Target, a DUF3572 domain-containing protein from a Rhodospirillaceae bacterium: MDRGTTFEEAETIALQFLAFILSDPERRKAFLDKTGLDEFVLRKRLKDTDHLAGILDYLSADEDLLGDFCTQIDISPTSAMQAWKKLSNPDSNLQRNLC

Starting design, a 79-residue minibinder: SFKKIIKALEKELKKEEDEFGKLMILIIINIPKKNGIKSAYKFVKKLEKAVSGSDHSKFTKYQKKQLDRLIEIFKKFKQ

In silico complex, binder last:
Amino acid sequence: MDRGTTFEEAETIALQFLAFILSDPERRKAFLDKTGLDEFVLRKRLKDTDHLAGILDYLSADEDLLGDFCTQIDISPTSAMQAWKKLSNPDSNLQRNLC
Amino acid sequence: SFKKIIKALEKELKKEEDEFGKLMILIIINIPKKNGIKSAYKFVKKLEKAVSGSDHSKFTKYQKKQLDRLIEIFKKFKQ
Repeated sequence: MDRGTTFEEAETIALQFLAFILSDPERRKAFLDKTGLDEFVLRKRLKDTDHLAGILDYLSADEDLLGDFCTQIDISPTSAMQAWKKLSNPDSNLQRNLC
Repeated sequence: SFKKIIKALEKELKKEEDEFGKLMILIIINIPKKNGIKSAYKFVKKLEKAVSGSDHSKFTKYQKKQLDRLIEIFKKFKQ
């Protein structure tokens, strides 16, 4: 049973992953080309939970990228996948204050 | 302290002219707000190490310098 991943921790992992892919020019280009996003949209939606969930969707679809991120940033693959599940779960969003 | 670190990071954000450089600093500002200063400091150090191990492109050199400046901010004010 996963009790260690809070919503804030999941959002932090998503932000860490975004910084990780943006810090490498080849990974950044692949991400932007695949998603169609640009710097302006990323900046405007940085705190948007649905946006962060989509960023983790990108991570979950690439085993090599997931492995590299987890190894270099010292995050367990289990924690990264729990963050993805936490942000993608509609019931988790109901536990937050809606605005 | 937390306020001093955030204020210093915001000052770096204003100085930064590259659009992705601004985005990087903004991301790093948001990590302490959610998960604390020590967690953010550890992450920025690991990210700088990851960038330093990549190839010798002009962008990689720029990114390393930016991260080193942010690391110095955390070192200066994390007490």

The site is mostly helical. Target L15, L18, A19, L22, L42 and L46 form a hydrophobic patch, bordered by target E11, R28, E39, R43 and D74. Binder helix 2 runs along this patch, helix 3 reaches toward target Q72 and I73, and helix 4 sits near target S23 and P25.

All structures and outcomes here are computed, with nothing measured in the lab. Every swap is in the binder, and each trial builds on the current lead, initially the starting design.

## Trial 1

M24E, K34R and L47Y together are predicted to be strongly unfavorable for binding. No reliable pose emerges, so only the old contacts offer clues. Binder M24 and L47 both lie against target A19, where a charge or a bulky phenol may fit poorly.

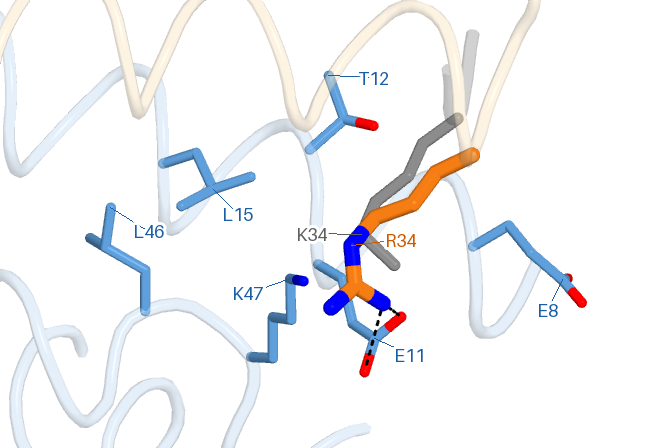
K34R near target E11 and L15, with the old side chain gray, the new one orange and target residues blue. The close-ups each come from a single predicted structure, whose polar contacts are dashed; the description keeps to bonds found in a majority of the models.

## Trial 2

Applied to the current lead, E19D, L26H and I27F heavily disfavor predicted binding. Again the binder cannot be placed with confidence. Binder I27 normally nestles among target L15, L18, A19 and L46, and L26 meets target R43 and L46. Two rings may crowd this central surface.

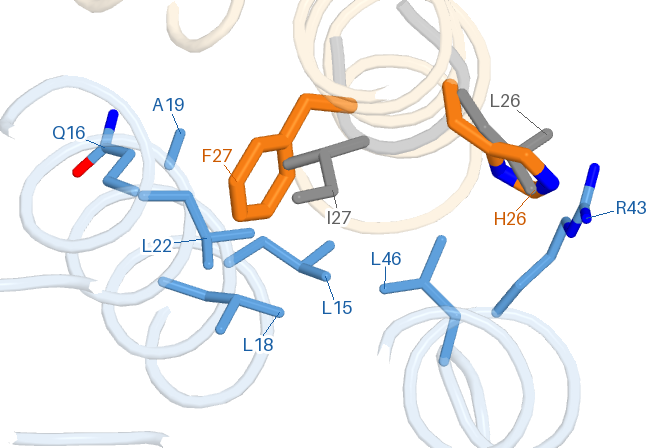
I27F and L26H, laid onto the earlier pose, near target L15, A19, R43 and L46.

## Trial 3

For F20W, K34R, F43M and S57A, the modelled result is a loss. The tryptophan adds target L42 to its neighbors, the arginine keeps the salt bridge to target E11, and binder position 57 stays off the interface. The methionine gives up target I73, a possible cost in helix 3 packing.

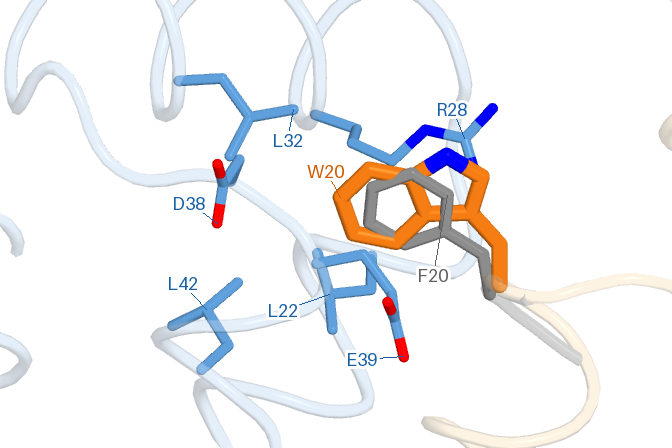
F20W among target L22, R28, L32, E39 and L42.

## Trial 4

N30L, F43L and K46N are computed to be very unfavorable. Binder L30 gains packing on target L46 and K47, but helix 3 loses ground. Its new leucine keeps only target A19, dropping Q16 and I73, while the asparagine trades a salt bridge with target D74 for a backbone hydrogen bond to target Q72.

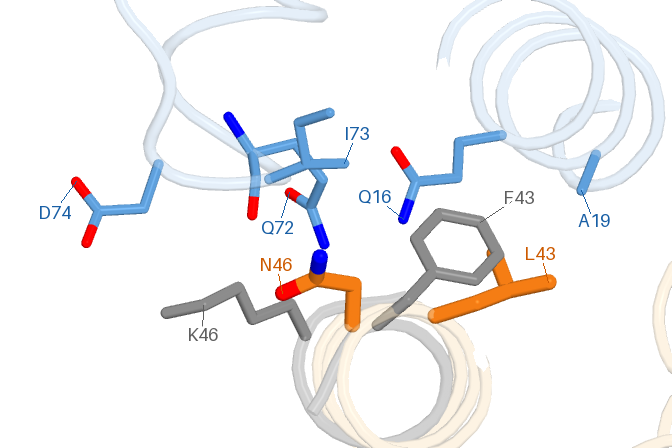
K46N and F43L beside target Q16, A19, Q72, I73 and D74.

## Trial 5

On the current lead, K22I, N30L, K46Q and F59E favor predicted binding, and all four carry forward.

Binder L30 rests on target L15, L46 and K47, which the asparagine only grazed. Binder Q46 lets go of target D74 but hydrogen-bonds to target Q72 and the I73 backbone. On helix 4, E59 replaces aromatic packing with a salt bridge to target R28, while binder I22 hardly engages. The chemistry looks better matched, but no single swap gets the credit: N30L was also in trial 4.

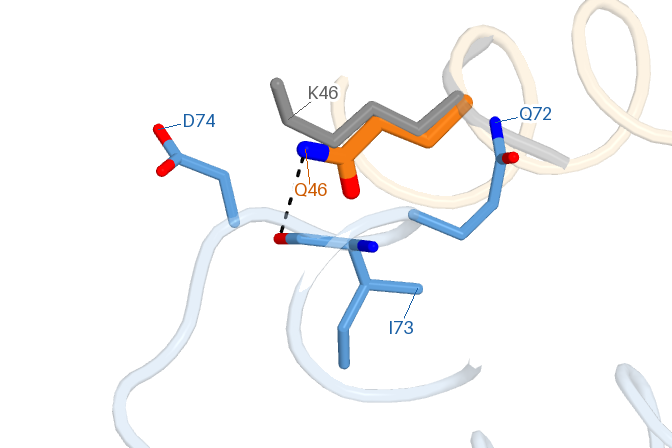
K46Q next to target Q72, I73 and D74.

## Trial 6

With L30I, K34R, K49M and A50G, the prediction for complex formation is a loss. The isoleucine keeps the same partners, and binder position 49 stays marginal. The arginine retains target E11 but leaves L15, and the glycine loses most contact with target Q72. Glycine may also loosen helix 3.

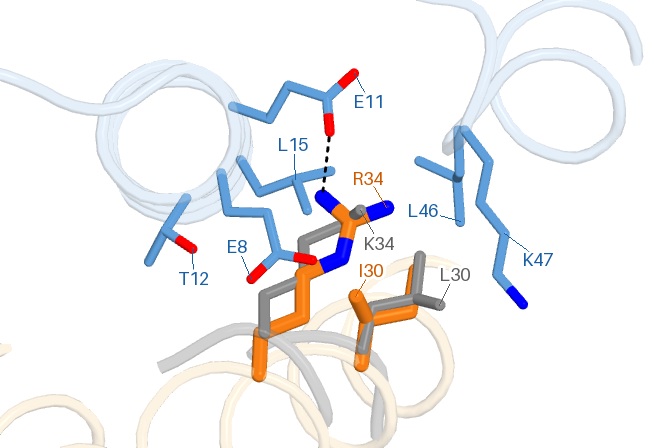
K34R and L30I near target E11, L15, L46 and K47.

## Trial 7

M24F, L30F, K49R and E59D are strongly unfavorable for modelled binding. Binder F24 keeps only target A19, losing L22 and S23, and F30 loses target L46. The aspartate, one carbon shorter than glutamate, no longer pairs with target R28, suggesting that reach matters as well as charge.

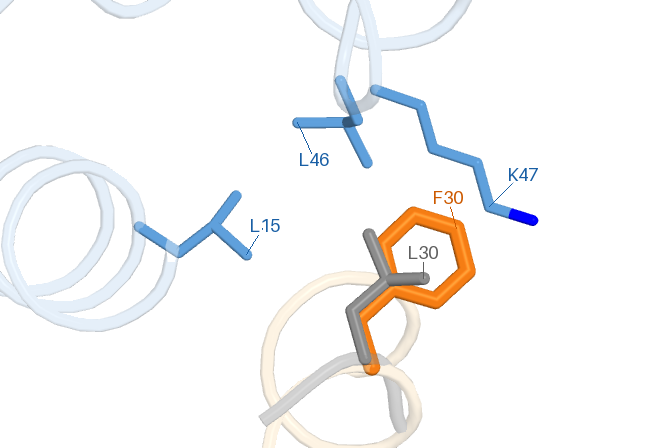
L30F beside target L15, L46 and K47.

## Trial 8

Added to the current lead, I5V, F43L, A50I and S54L sharply disfavor computed binding. The binder adopts a different pose, with L43 touching only target A19 and the other three making no lasting contact. Binder A50 had sat against target Q72, where a branched side chain may not fit.

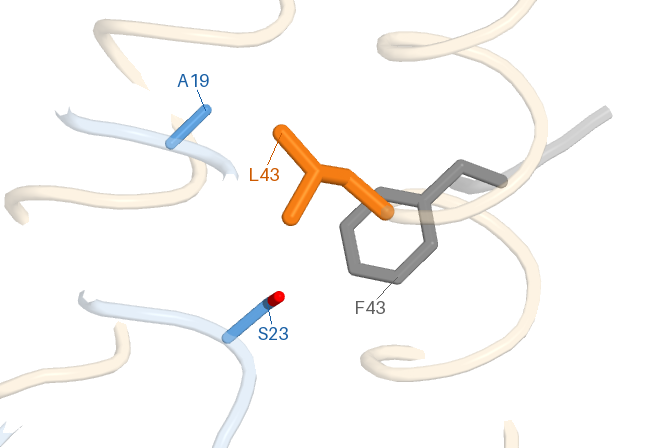
F43L near target A19 and S23, with the old binder laid onto the new pose.

## Trial 9

E19D, L23E, S39G and A50S bring a large predicted loss. Binder L23 had filled the space among target L22, L42, R43 and L46. Glutamate forfeits that packing and sits near the like-charged target E39, making it the likeliest cause. Binder D19 and G39 are out of contact, while S50 still meets target Q72.

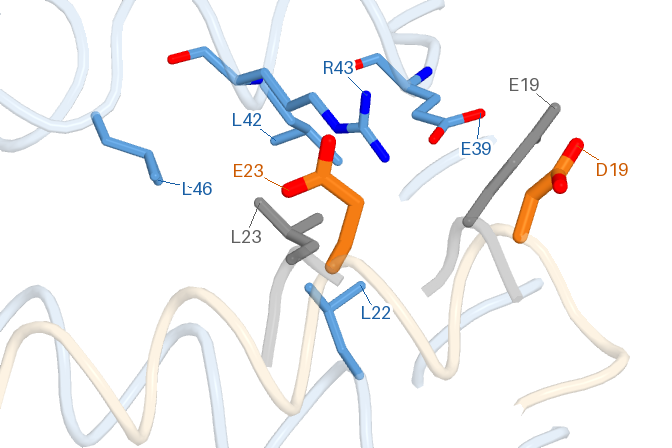
L23E and E19D near target L22, E39, R43 and L46.

## Trial 10

F20V, L26E and S54L are predicted to be favorable for binding, and this variant becomes the current lead.

Binder E26 adds a salt bridge where leucine merely leaned on target R43. Binder E19 now pairs with that arginine too, and its like-charge approach to target E39 disappears. The smaller V20 keeps target R28 and E39 while releasing L22 and L32, and loop residue L54 settles onto target D24. Better charge matching is a plausible explanation, though no swap is isolated.

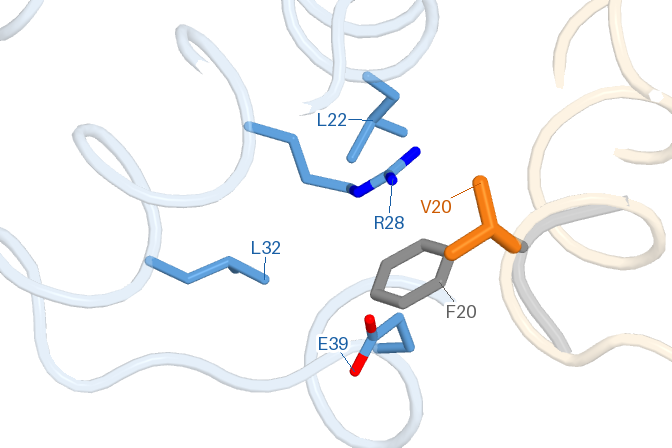
F20V among target L22, R28, L32 and E39.

## Trial 11

Applied to the current lead, L23I, N35Q and E48L are about neutral for predicted binding and are not kept. The isoleucine loses target L42 and L46, but binder E26 picks up L46. The longer glutamine adds target E9 to its T12 contact, and binder position 48 stays clear of the target. These changes may roughly cancel.

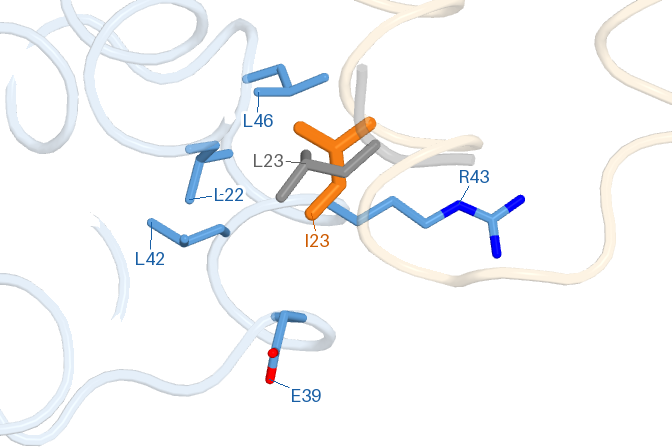
L23I beside target L22, E39, L42, R43 and L46.

## Trial 12

For I22M, L23Y, K34R and N35D, the computed consequence is a large loss. The tyrosine hydrogen-bonds to the backbone of target E39 and F40, and the aspartate to target T12. However, binder position 23 loses target L42 and L46, and R34 loses target L15. Isoleucine shed the same two contacts harmlessly in trial 11, so the contacts do not fully explain this drop.

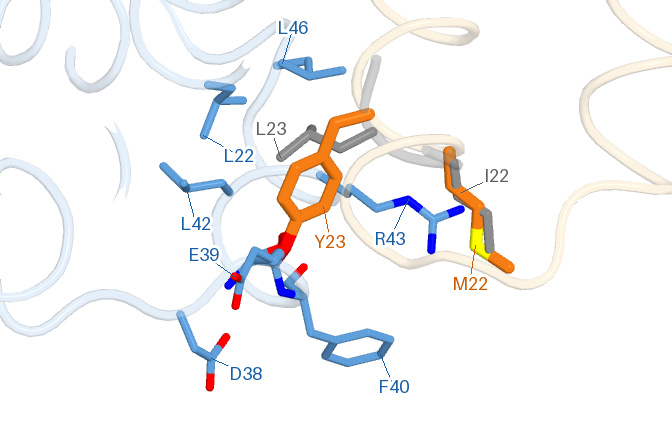
L23Y and I22M near target E39, F40, R43 and L46.

## Trial 13

L23I, M24F, F43L and Q63H are roughly neutral for modelled binding, so the lead stays. Binder L43 keeps only target Q16, and H63 loses the glutamine's hydrogen bond to the target L22 backbone. In possible compensation, F24 extends from target A19 to L22 and S23, which it did not do in trial 7, and binder K42 pairs with target D74.

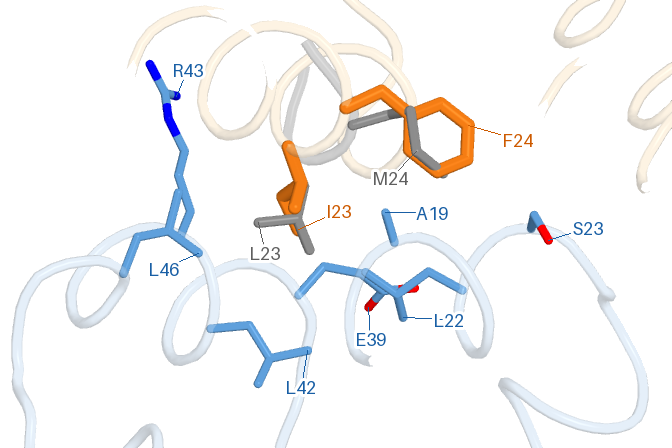
L23I and M24F near target A19, L22, S23 and R43.

## Trial 14

On the current lead, E19R, I31E, K49N and L54F disfavor predicted binding. Reversing the charge at binder position 19 removes its salt bridge to target R43, and binder K34 loses packing on target E11 and L15. The new phenylalanine adds target S23 to its D24 contact, apparently too little to compensate.

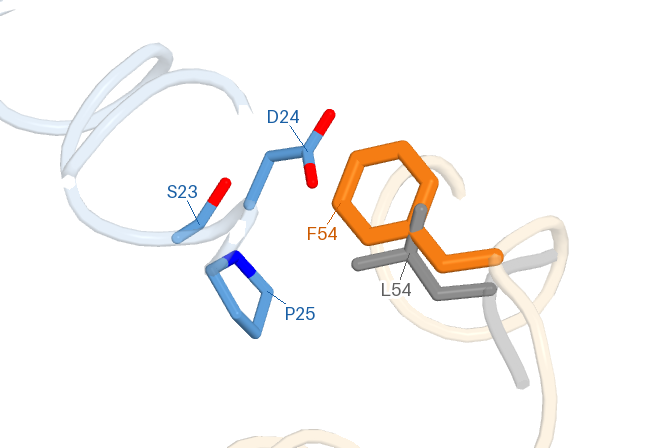
L54F beside target S23, D24 and P25.

## Trial 15

N35Q, F43L and D68Q give a large modelled loss. N35Q was tolerated in trial 11 and binder position 68 is off the interface, so suspicion falls on F43L. The leucine holds none of the phenylalanine's partners, target Q16, A19 and I73, and binder Q46 and L47 also lose contacts. Trial 13 suggests the cost depends on the accompanying swaps.

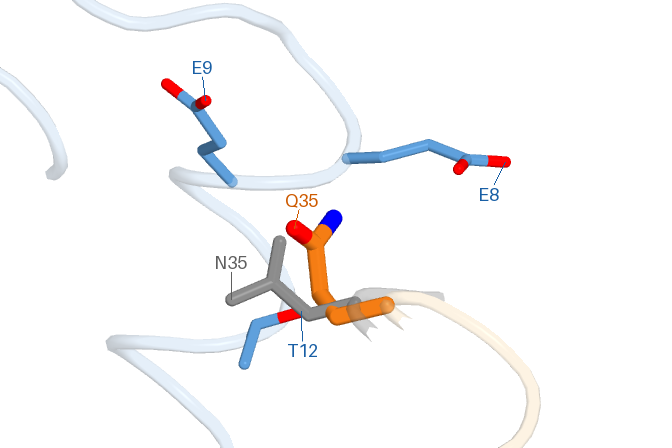
N35Q near target E8, E9 and T12.

## Trial 16

M24L, I28K, F43L and K78L are predicted to be highly unfavorable, and no dependable pose results. Binder M24 and F43 both covered target A19, so changing them together may undermine that packing. Binder I28 had no stable target contact, but lysine there could disturb the binder's own fold.

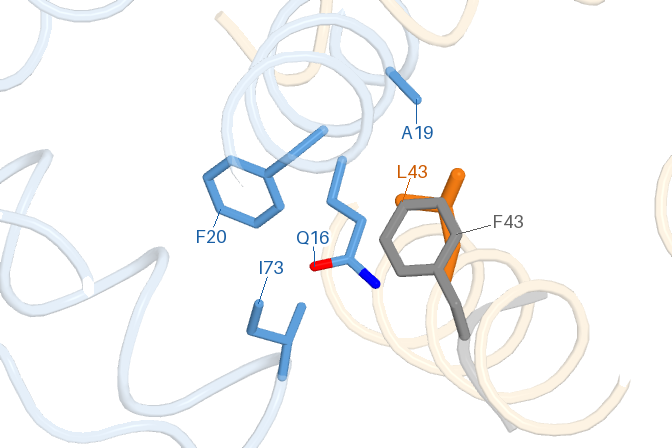
F43L, laid onto the earlier pose, near target Q16, A19, F20 and I73.

## Trial 17

Applied to the current lead, I31W, Q46Y, L47F and K49Q strongly disfavor computed binding. The rings do find partners: binder W31 meets target T12 and Q16, and F47 adds target F20. But Y46 loses both hydrogen bonds at target Q72 and I73, and binder F43 slips off I73. The added bulk may disrupt a close fit.

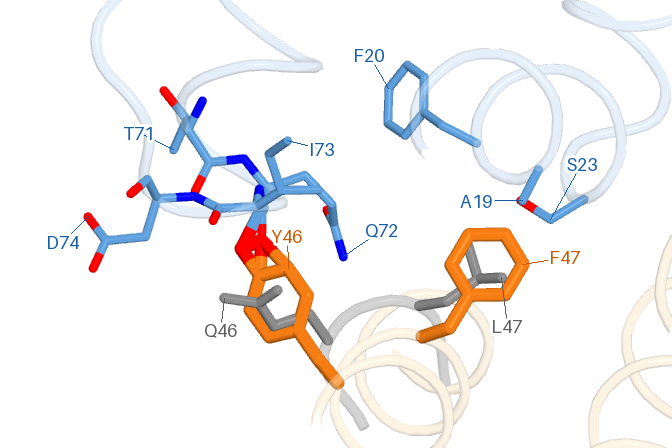
Q46Y and L47F near target A19, F20, Q72 and I73.

## The final design and the target's preferences

The best design overall comes from trial 10. It carries F20V, K22I, L26E, N30L, K46Q, S54L and F59E, and has a confidently modelled interface and better predicted binding than the start.

Final sequence: SFKKIIKALEKELKKEEDEVGILMIEIIILIPKKNGIKSAYKFVKQLEKAVSGLDHSKETKYQKKQLDRLIEIFKKFKQ

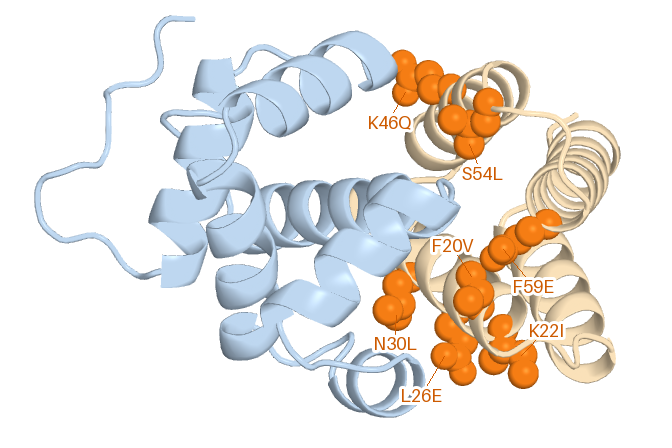
The whole final complex, with the target pale blue, the binder pale orange and side chains that differ from the start as orange spheres.

Because the swaps come in groups, preferences at single positions are inferences. The predictions favor a center of medium-sized aliphatic side chains: binder L23, I27 and L30 over target L15, L18, L22, L42 and L46, with isoleucine tolerated at 23. Binder M24, F43 and L47 cover target A19. Phenylalanine looks best at 43, where it spans target Q16 to I73, although one leucine variant holds level.

Around that center, the predictions favor glutamates at binder positions 19 and 26 for target R43, another at 59 for target R28, and lysine at 34 for target E11. Binder Q46 and Q63 supply hydrogen bonds to the target backbone, a small alanine suits position 50 beside target Q72, and L54 covers target D24.

The predictions argue against charges at binder positions 23 and 24, rings at 27, 30, 46 and 47, and shortening the glutamates at 19 or 59. Every variant with arginine at 34 also fares worse. Extra bulk or an added hydrogen bond is not enough in these models, which favor snug hydrophobic packing with matched charges around its edge.